A proline, set between a lysine and a phenylalanine, offers its ring to the binder at the heart of this site. It belongs to a CheY-like chemotaxis protein from Catenuloplanes, and the binder is a 79-residue miniprotein. All structures and binding outcomes here are computed predictions, with no experimental measurements behind them.

Target: MAHVIAAEDEPEIQQLLRLILERAGHTVIVVGDGAAVLAAVAEHRPDLVLLDLGLPHVGGLDLCRALRGDPATGALPIGVVSGQITPPFTAVYDAGATAVLVKPFTRAQLLELVDTLSAVPVAPSRPGSADQYA

Starting binder: PKRADLTPAQRAINALLARLYERMVIRMYRRALRRGVPGVREHAEALVENFGEKGFSDDDPDSWLTKEELARIVRRALA

Folding the sequences together gives this model.
């Protein structure tokens, strides 16, 4: 069981993420605006975050950099959920993402991402180490 | 328990999940096609071809989609 913040602005995808993750026994807080993500992380102290790249106001890459740049969250596992179907995802990993999941994703792919992120030791993300692409 | 053993409430939740998934699939692939992204059709076809490897199962109630249902969704997305 993990405490998850999921940043996603499309209501149907928000609902899908909540239903999949909560039925698997995780707790999920969904935020719909990139501007709200850092405050939500500070308030709720999640085990991991899932970030859509296409968030309004503050983009997902800038959020990765901000989380990595703050000592309080510098080791927080970050899963990027991306609508970009084709690689490369170099910029995503360079910004500090731990792993990338491409939309559309399956239930099993989402749950495996969360399990993988929950198992990450307290260490910086490693470029090129993500091997769980859709 | 198998899909046939689901209660009406469980079937309703699975139907909701399937509809939300369908909307995600259609929006993502149609957007990619409109943008001219290479490999969209191949990616969508692989989703169906790799049904079991992607974690779906025809018998598992937590899978909430059959392979036939996923194939239908992909055909609609690519239409």
């Amino acid at each position: 069981m993990a405490h998850v913040i999921a940043a996603e602005d499309e209501p149907e995808i928000q609902q899908l993420l909540r239903l999949i993750l909560e039925r698997a026994g995780h707790t999920v807080i969904v935020v719909g605006d990139g501007a709200a993500v850092l405050a939500a992380v500070a308030e709720h102290r999640p085990d991991l975050v899932l970030l859509d790249l296409g968030l309004p106001h503050v983009g997902g890459l800038d959020l990765c950099r901000a989380l990595r740049g703050d000592p309080a969250t510098g080791a927080l596992p970050i899963g990027v959920v991306s609508g970009q179907i084709t690689p490369p995802f170099t910029a995503v990993y360079d910004a500090g993402a731990t792993a990338v999941l491409v939309k559309p994703f399956t239930r099993a792919q989402l749950l495996e991402l969360v399990d993988t992120l929950s198992a990450v030791p307290v260490a910086p993300s490693r470029p090129g180490s993500a091997d769980q692409y859709a | 328990p198998k899909r046939a053993d689901l209660t009406p409430a469980q079937r309703a939740i699975n139907a909701l999940l399937a509809r939300l998934y369908e909307r995600m699939v259609i929006r993502m692939y149609r957007r990619a096609l409109r943008r001219g992204v290479p490999g969209v059709r191949e990616h969508a076809e692989a989703l169906v071809e790799n049904f079991g490897e992607k974690g779906f199962s025809d018998d598992d109630p937590d899978s909430w989609l059959t392979k036939e249902e996923l194939a239908r969704i992909v055909r609609r997305a690519l239409a």

That proline is the target's P104. The binder's first helix lies across it and the target's I13, L16 and F105, with acidic E10 and E12 at one edge and basic R23 and R107 at another. Every swap is on the binder, and each mutant is compared with the baseline, the best design so far.

## R19A, M24Y and M28D

Predicted affinity falls sharply with R19A, M24Y and M28D, and the model cannot place the mutant reliably. The binder's M24 had rested on the target's I13, L16, P104 and F105, and M28 on K103 and P104, while R19 had no stable partner. Pushing a hydroxyl and a carboxylate into this greasy area may be the trouble.

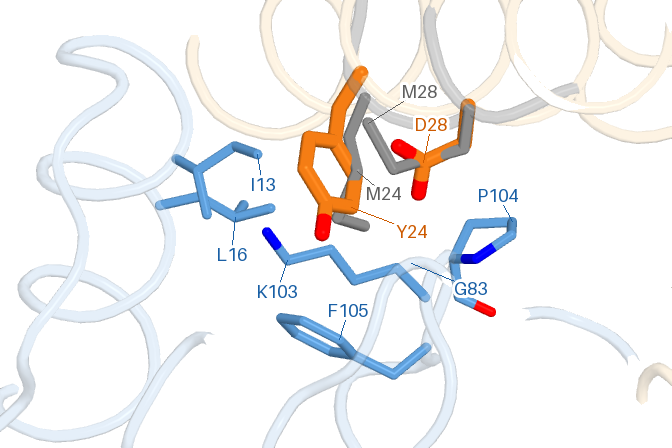
M24Y and M28D overlaid on the earlier pose near the target's I13, L16, K103, P104 and F105, with old side chains gray, new ones orange and target residues blue. Only one of the repeated predictions is pictured each time, with dashes for its possible hydrogen bonds; the description keeps to bonds found in a majority of the models.

## K54D

K54D appears beneficial to predicted binding and becomes the baseline. The lysine had packed against the target's T106 and made a backbone hydrogen bond to it, whereas the aspartate only grazes R107 and A108. The binder's D62 also loses its salt bridge to R107. Contacts hardly explain the gain, though removing a positive charge near that arginine may help.

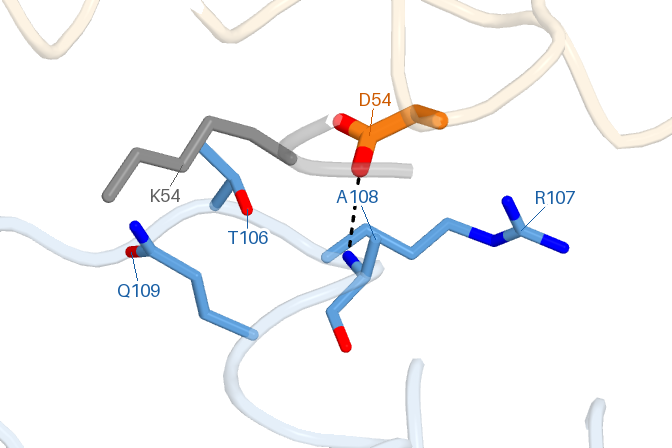
K54D by the target's T106, R107 and A108, with the old binder overlaid on the new pose.

## Y21F, D54E and F56Y

The predicted affinity class for Y21F, D54E and F56Y is essentially unaltered, so the baseline stays. Without its hydroxyl, binder position 21 loses a hydrogen bond to the target's F105 backbone and only brushes L16, F105 and T106. E54 settles against the target's A108, perhaps compensating, while Y56 makes no lasting contact.

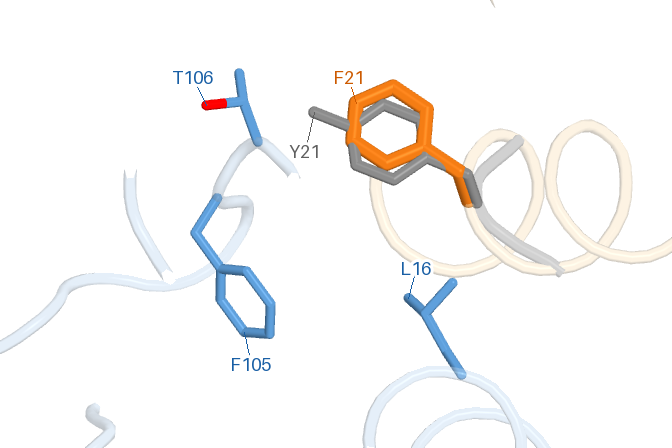
Y21F beside the target's L16, F105 and T106.

## V37E

With V37E, predicted affinity rises, and the swap is carried forward. The valine scarcely reached the target's I85 and T86. Glutamate packs against Q84 and I85, and hydrogen-bonds to both backbones at I85 and T86 as well as to the threonine itself. The binder's R35 also finds the target's G83 backbone. An exposed loop like this probably rewards a longer side chain that accepts hydrogen bonds.

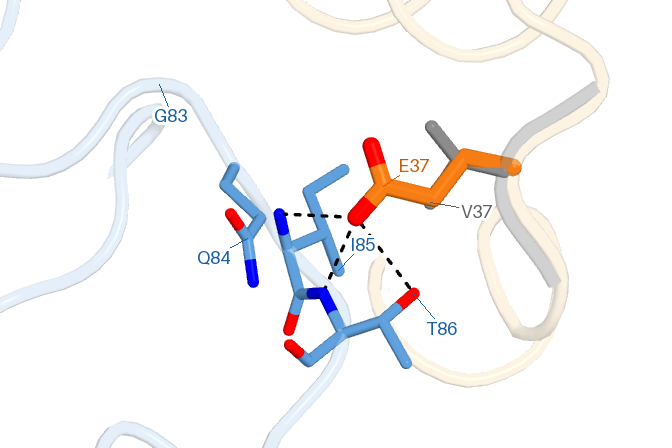
V37E at the target loop G83, Q84, I85 and T86.

## L16M, M24R and V25T

Together, L16M, M24R and V25T look highly detrimental to predicted binding, and no trustworthy pose emerges. The binder's L16 had touched the target's L19, V25 had sat on P104, and M24 had covered the hydrophobic center. Burying an arginine there is the likeliest cost, although no swap is tested alone.

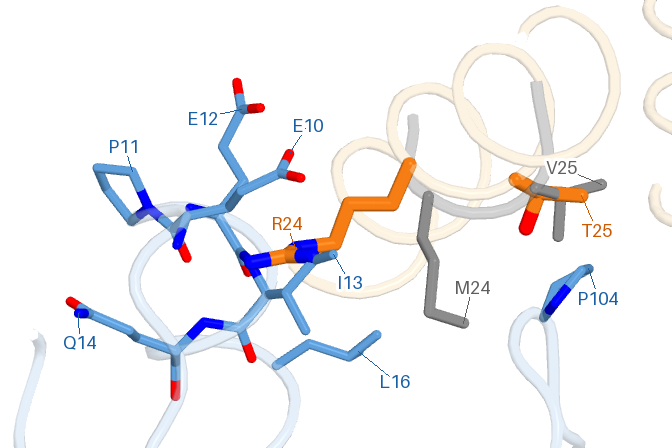
M24R and V25T overlaid on the earlier pose near the target's I13, L16 and P104.

## L17E, M28F and P38T

L17E, M28F and P38T leave the predicted affinity class about where it was, and none is kept. The binder's E17 gives up packing on the target's L19 and R23 for contact with I20 and salt bridges to R23 and R107. F28 shifts from the target's P104 toward I13 and G83, keeping K103. The binder's T38 and E37 each lose a hydrogen bond to T86, so gains and losses may cancel.

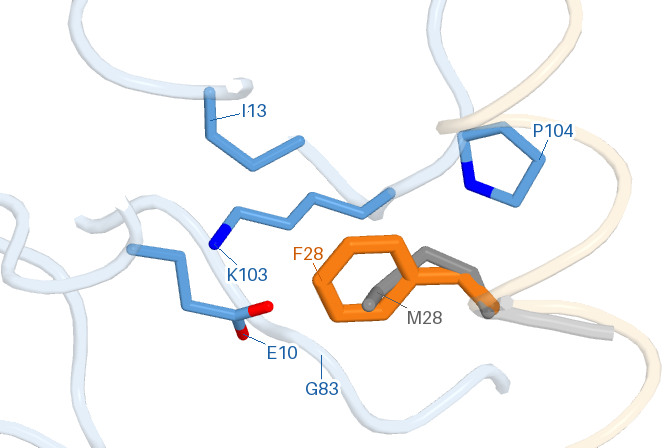
M28F among the target's I13, G83, K103 and P104.

## L16E, M24F and D62F

Modelled affinity increases after L16E, M24F and D62F, and all three join the baseline. The binder's F24 keeps the methionine's partners and adds the target's K103, plausibly filling the hydrophobic patch more fully. F62 trades a salt bridge with the target's R107 for a backbone hydrogen bond to it, and packs on R23. The binder's E16 still touches L19, and its Q10 gains a backbone hydrogen bond to the target's R23. No single swap can claim the credit.

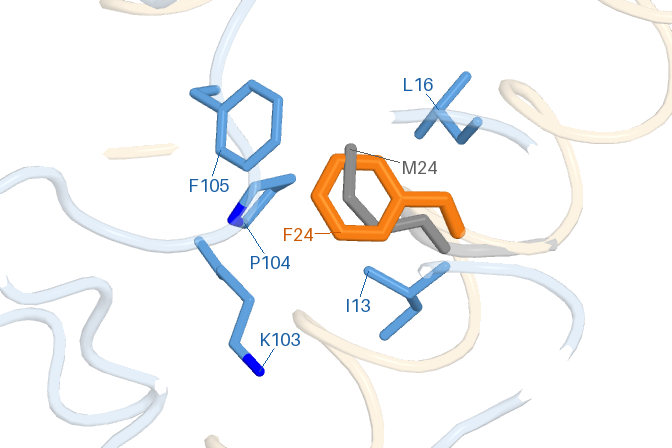
M24F against the target's I13, L16, K103, P104 and F105.

## L20M, F62W and S63Q

The combination of L20M, F62W and S63Q is predicted to harm binding and is dropped. The binder's M20 slides from the target's E12 toward L19, and Q63 has no steady partner. W62 stays on the target's R23 but loses the bond to R107, while the binder's Q10 and I13 let go of R23. A looser hold on these arginines may explain the decline.

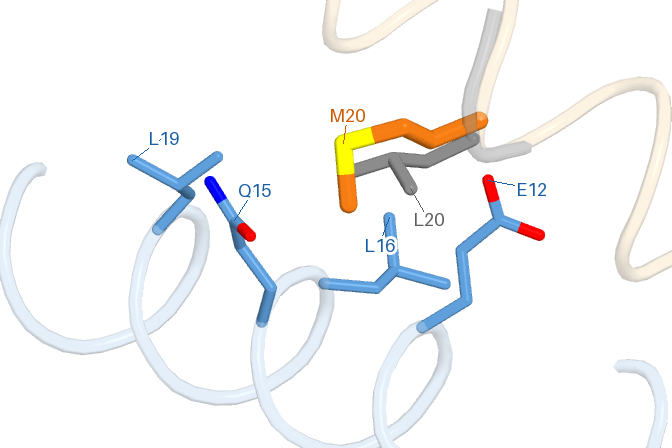
L20M along the target's E12, Q15, L16 and L19.

## D54Y

For D54Y, the computed affinity class is much the same, and the aspartate stays. It has no consistent contact in this baseline, while tyrosine leans on the target's A108. Position 54 evidently does not need an acid, which suggests the earlier gain came from losing the lysine.

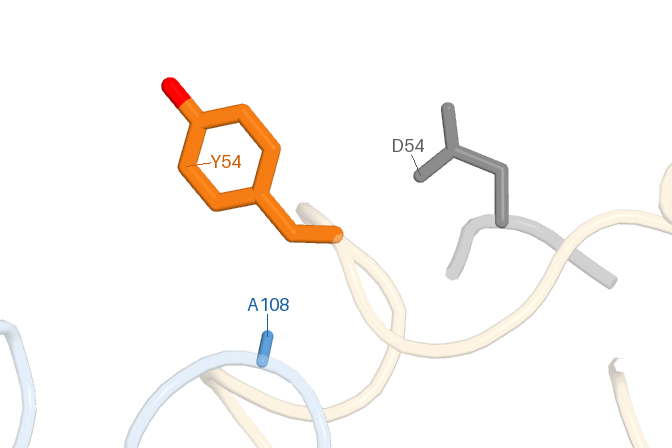
D54Y near the target's A108, with the old binder overlaid on the new pose.

## N14W

Predicted affinity decreases with N14W, so the baseline holds. The asparagine had hydrogen-bonded to the target's R23; tryptophan finds no stable contact, and the binder's Q10 loses its bond to that arginine too. A small polar group seems better suited here than a bulky ring.

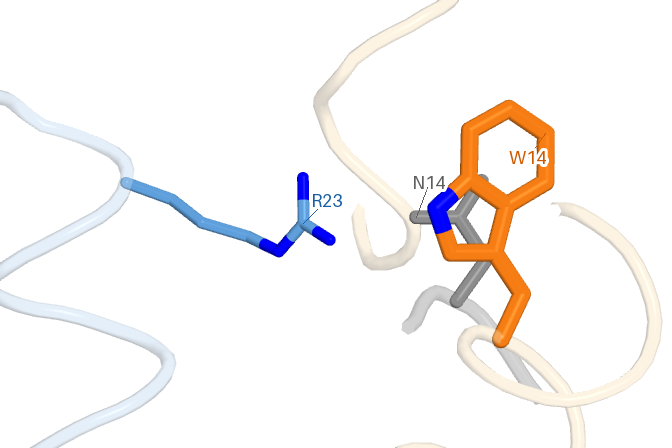
N14W next to the target's R23.

## R19K

R19K appears inconsequential for predicted binding and is not adopted. Neither side chain holds on to the target and the charge is conserved, so there is probably little to change.

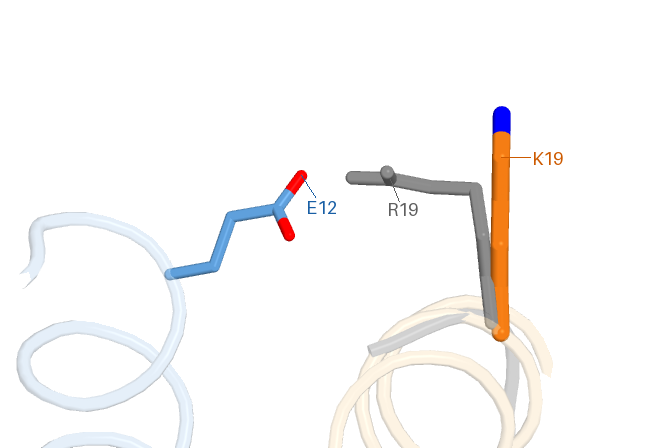
R19K, shown with the target's E12.

## R27E, Y29H and A32V

The predicted affinity class for R27E, Y29H and A32V is severely compromised, and the baseline stands. The binder's R27 had formed a salt bridge with the target's E12, and glutamate loses it, probably adding repulsion at this acidic edge. H29 keeps the target's P104 but loses I85, which V32 touches just as alanine did. Charge reversal is the leading suspect, though it is not isolated.

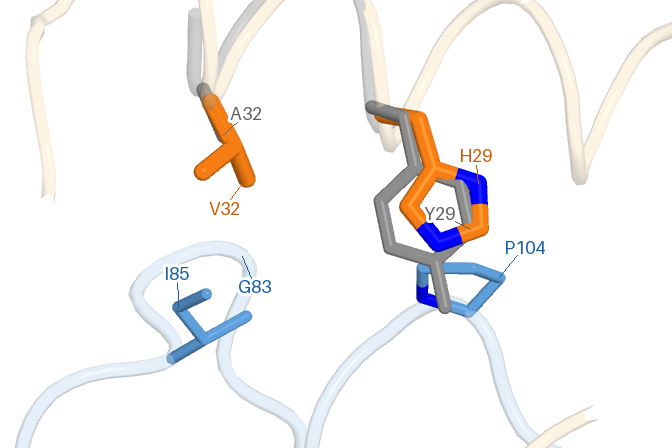
Y29H and A32V near the target's G83, I85 and P104.

## Y29L, H43Y and D54Y

Expected affinity is roughly maintained with Y29L, H43Y and D54Y, which are not kept. The binder's L29 loses the target's I85, and Y54 just skims A108. Y43 retains the histidine's packing on the target's I85 and V102 and adds P104, including a hydrogen bond to its backbone. That extra reach may offset the smaller side chain at 29.

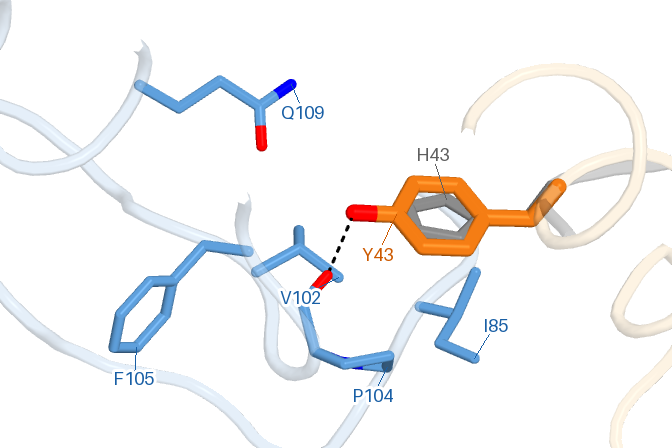
H43Y beside the target's I85, V102 and P104.

## V25E

V25E looks detrimental to predicted binding, so valine remains. Both side chains pack on the target's P104, and the binder's R27 even gains a salt bridge to E10. The likely penalty is stripping water from a carboxylate against a proline ring that cannot pair with its charge.

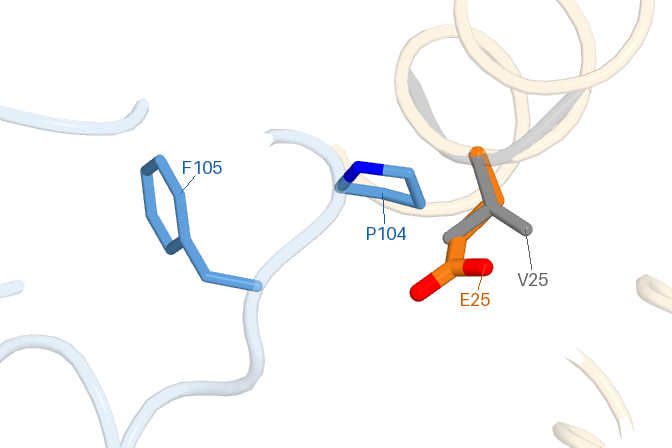
V25E against the target's P104 and F105.

## E16N, V25A and L47K

With E16N, V25A and L47K, the computed affinity class drops steeply, and the mutant is discarded. The binder's N16 barely reaches the target's L19, while A25 still meets P104 with a smaller side chain. K47 replaces leucine's packing on the target's P104 and T106 with a hydrogen bond to the P104 backbone, and the binder's Y21 loses T106. Thinner nonpolar cover around the proline is a plausible cause.

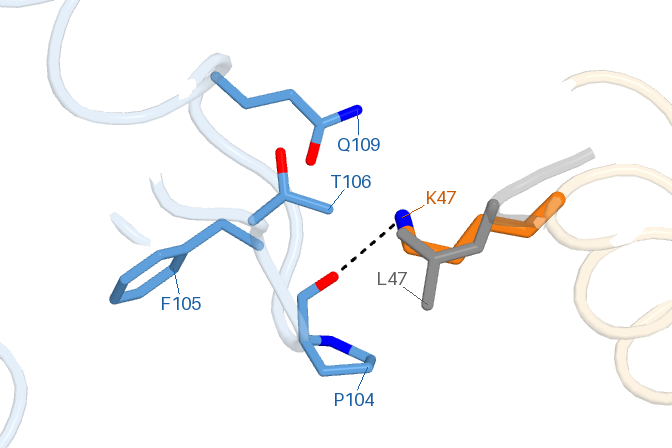
L47K by the target's P104, F105 and T106.

## R23N

R23N leaves predicted affinity about level, and the baseline is unchanged. The binder's arginine had packed on the target's E12 and formed a salt bridge with it. Asparagine makes a hydrogen bond to the same glutamate, which seems to suffice.

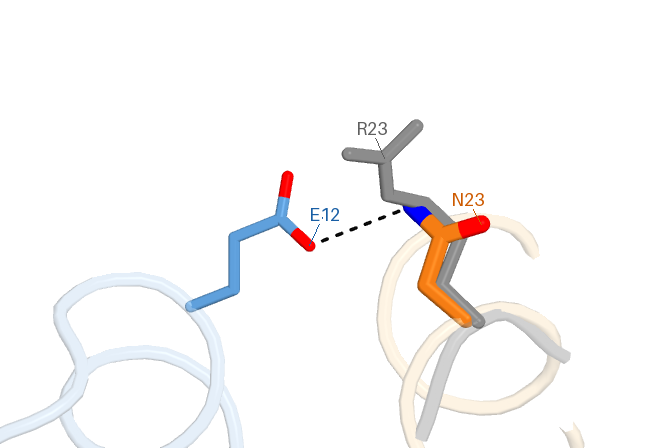
The binder's R23N beside the target's E12.

## What this target wants

The best design carries L16E, M24F, V37E, K54D and D62F. It is predicted to bind far better than the start, with a confidently modelled interface.

Final binder: PKRADLTPAQRAINAELARLYERFVIRMYRRALRRGEPGVREHAEALVENFGEDGFSDDDPFSWLTKEELARIVRRALA

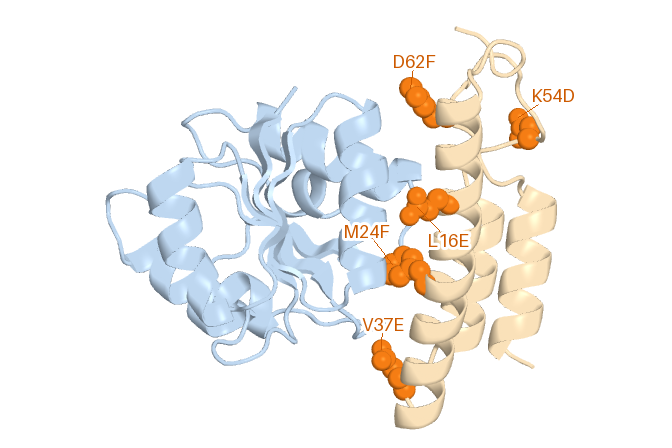
The whole final complex, with the target pale blue, the binder pale orange and side chains that differ from the start as orange spheres.

The predictions favor a nonpolar core over the target's I13, L16, P104 and F105, built from the binder's L20, Y21, F24, V25, M28 and L47. Around it, they favor a glutamate at binder position 37 for the target's I85 and T86, and a small hydrogen-bonding residue at 14 for its R23. The best design also places phenylalanine at 62 by that arginine and keeps R27 and R31 facing the target's E12 and E10. Binder positions 19 and 23 tolerate the polar replacements tried singly, and 54 accepts acidic or aromatic side chains.

Avoid glutamate at binder position 25, tryptophan at 14 and lysine at 54. With less certainty, since those swaps came in groups, the predictions also argue against charge at 24 or 47 and acids at 27 or 28.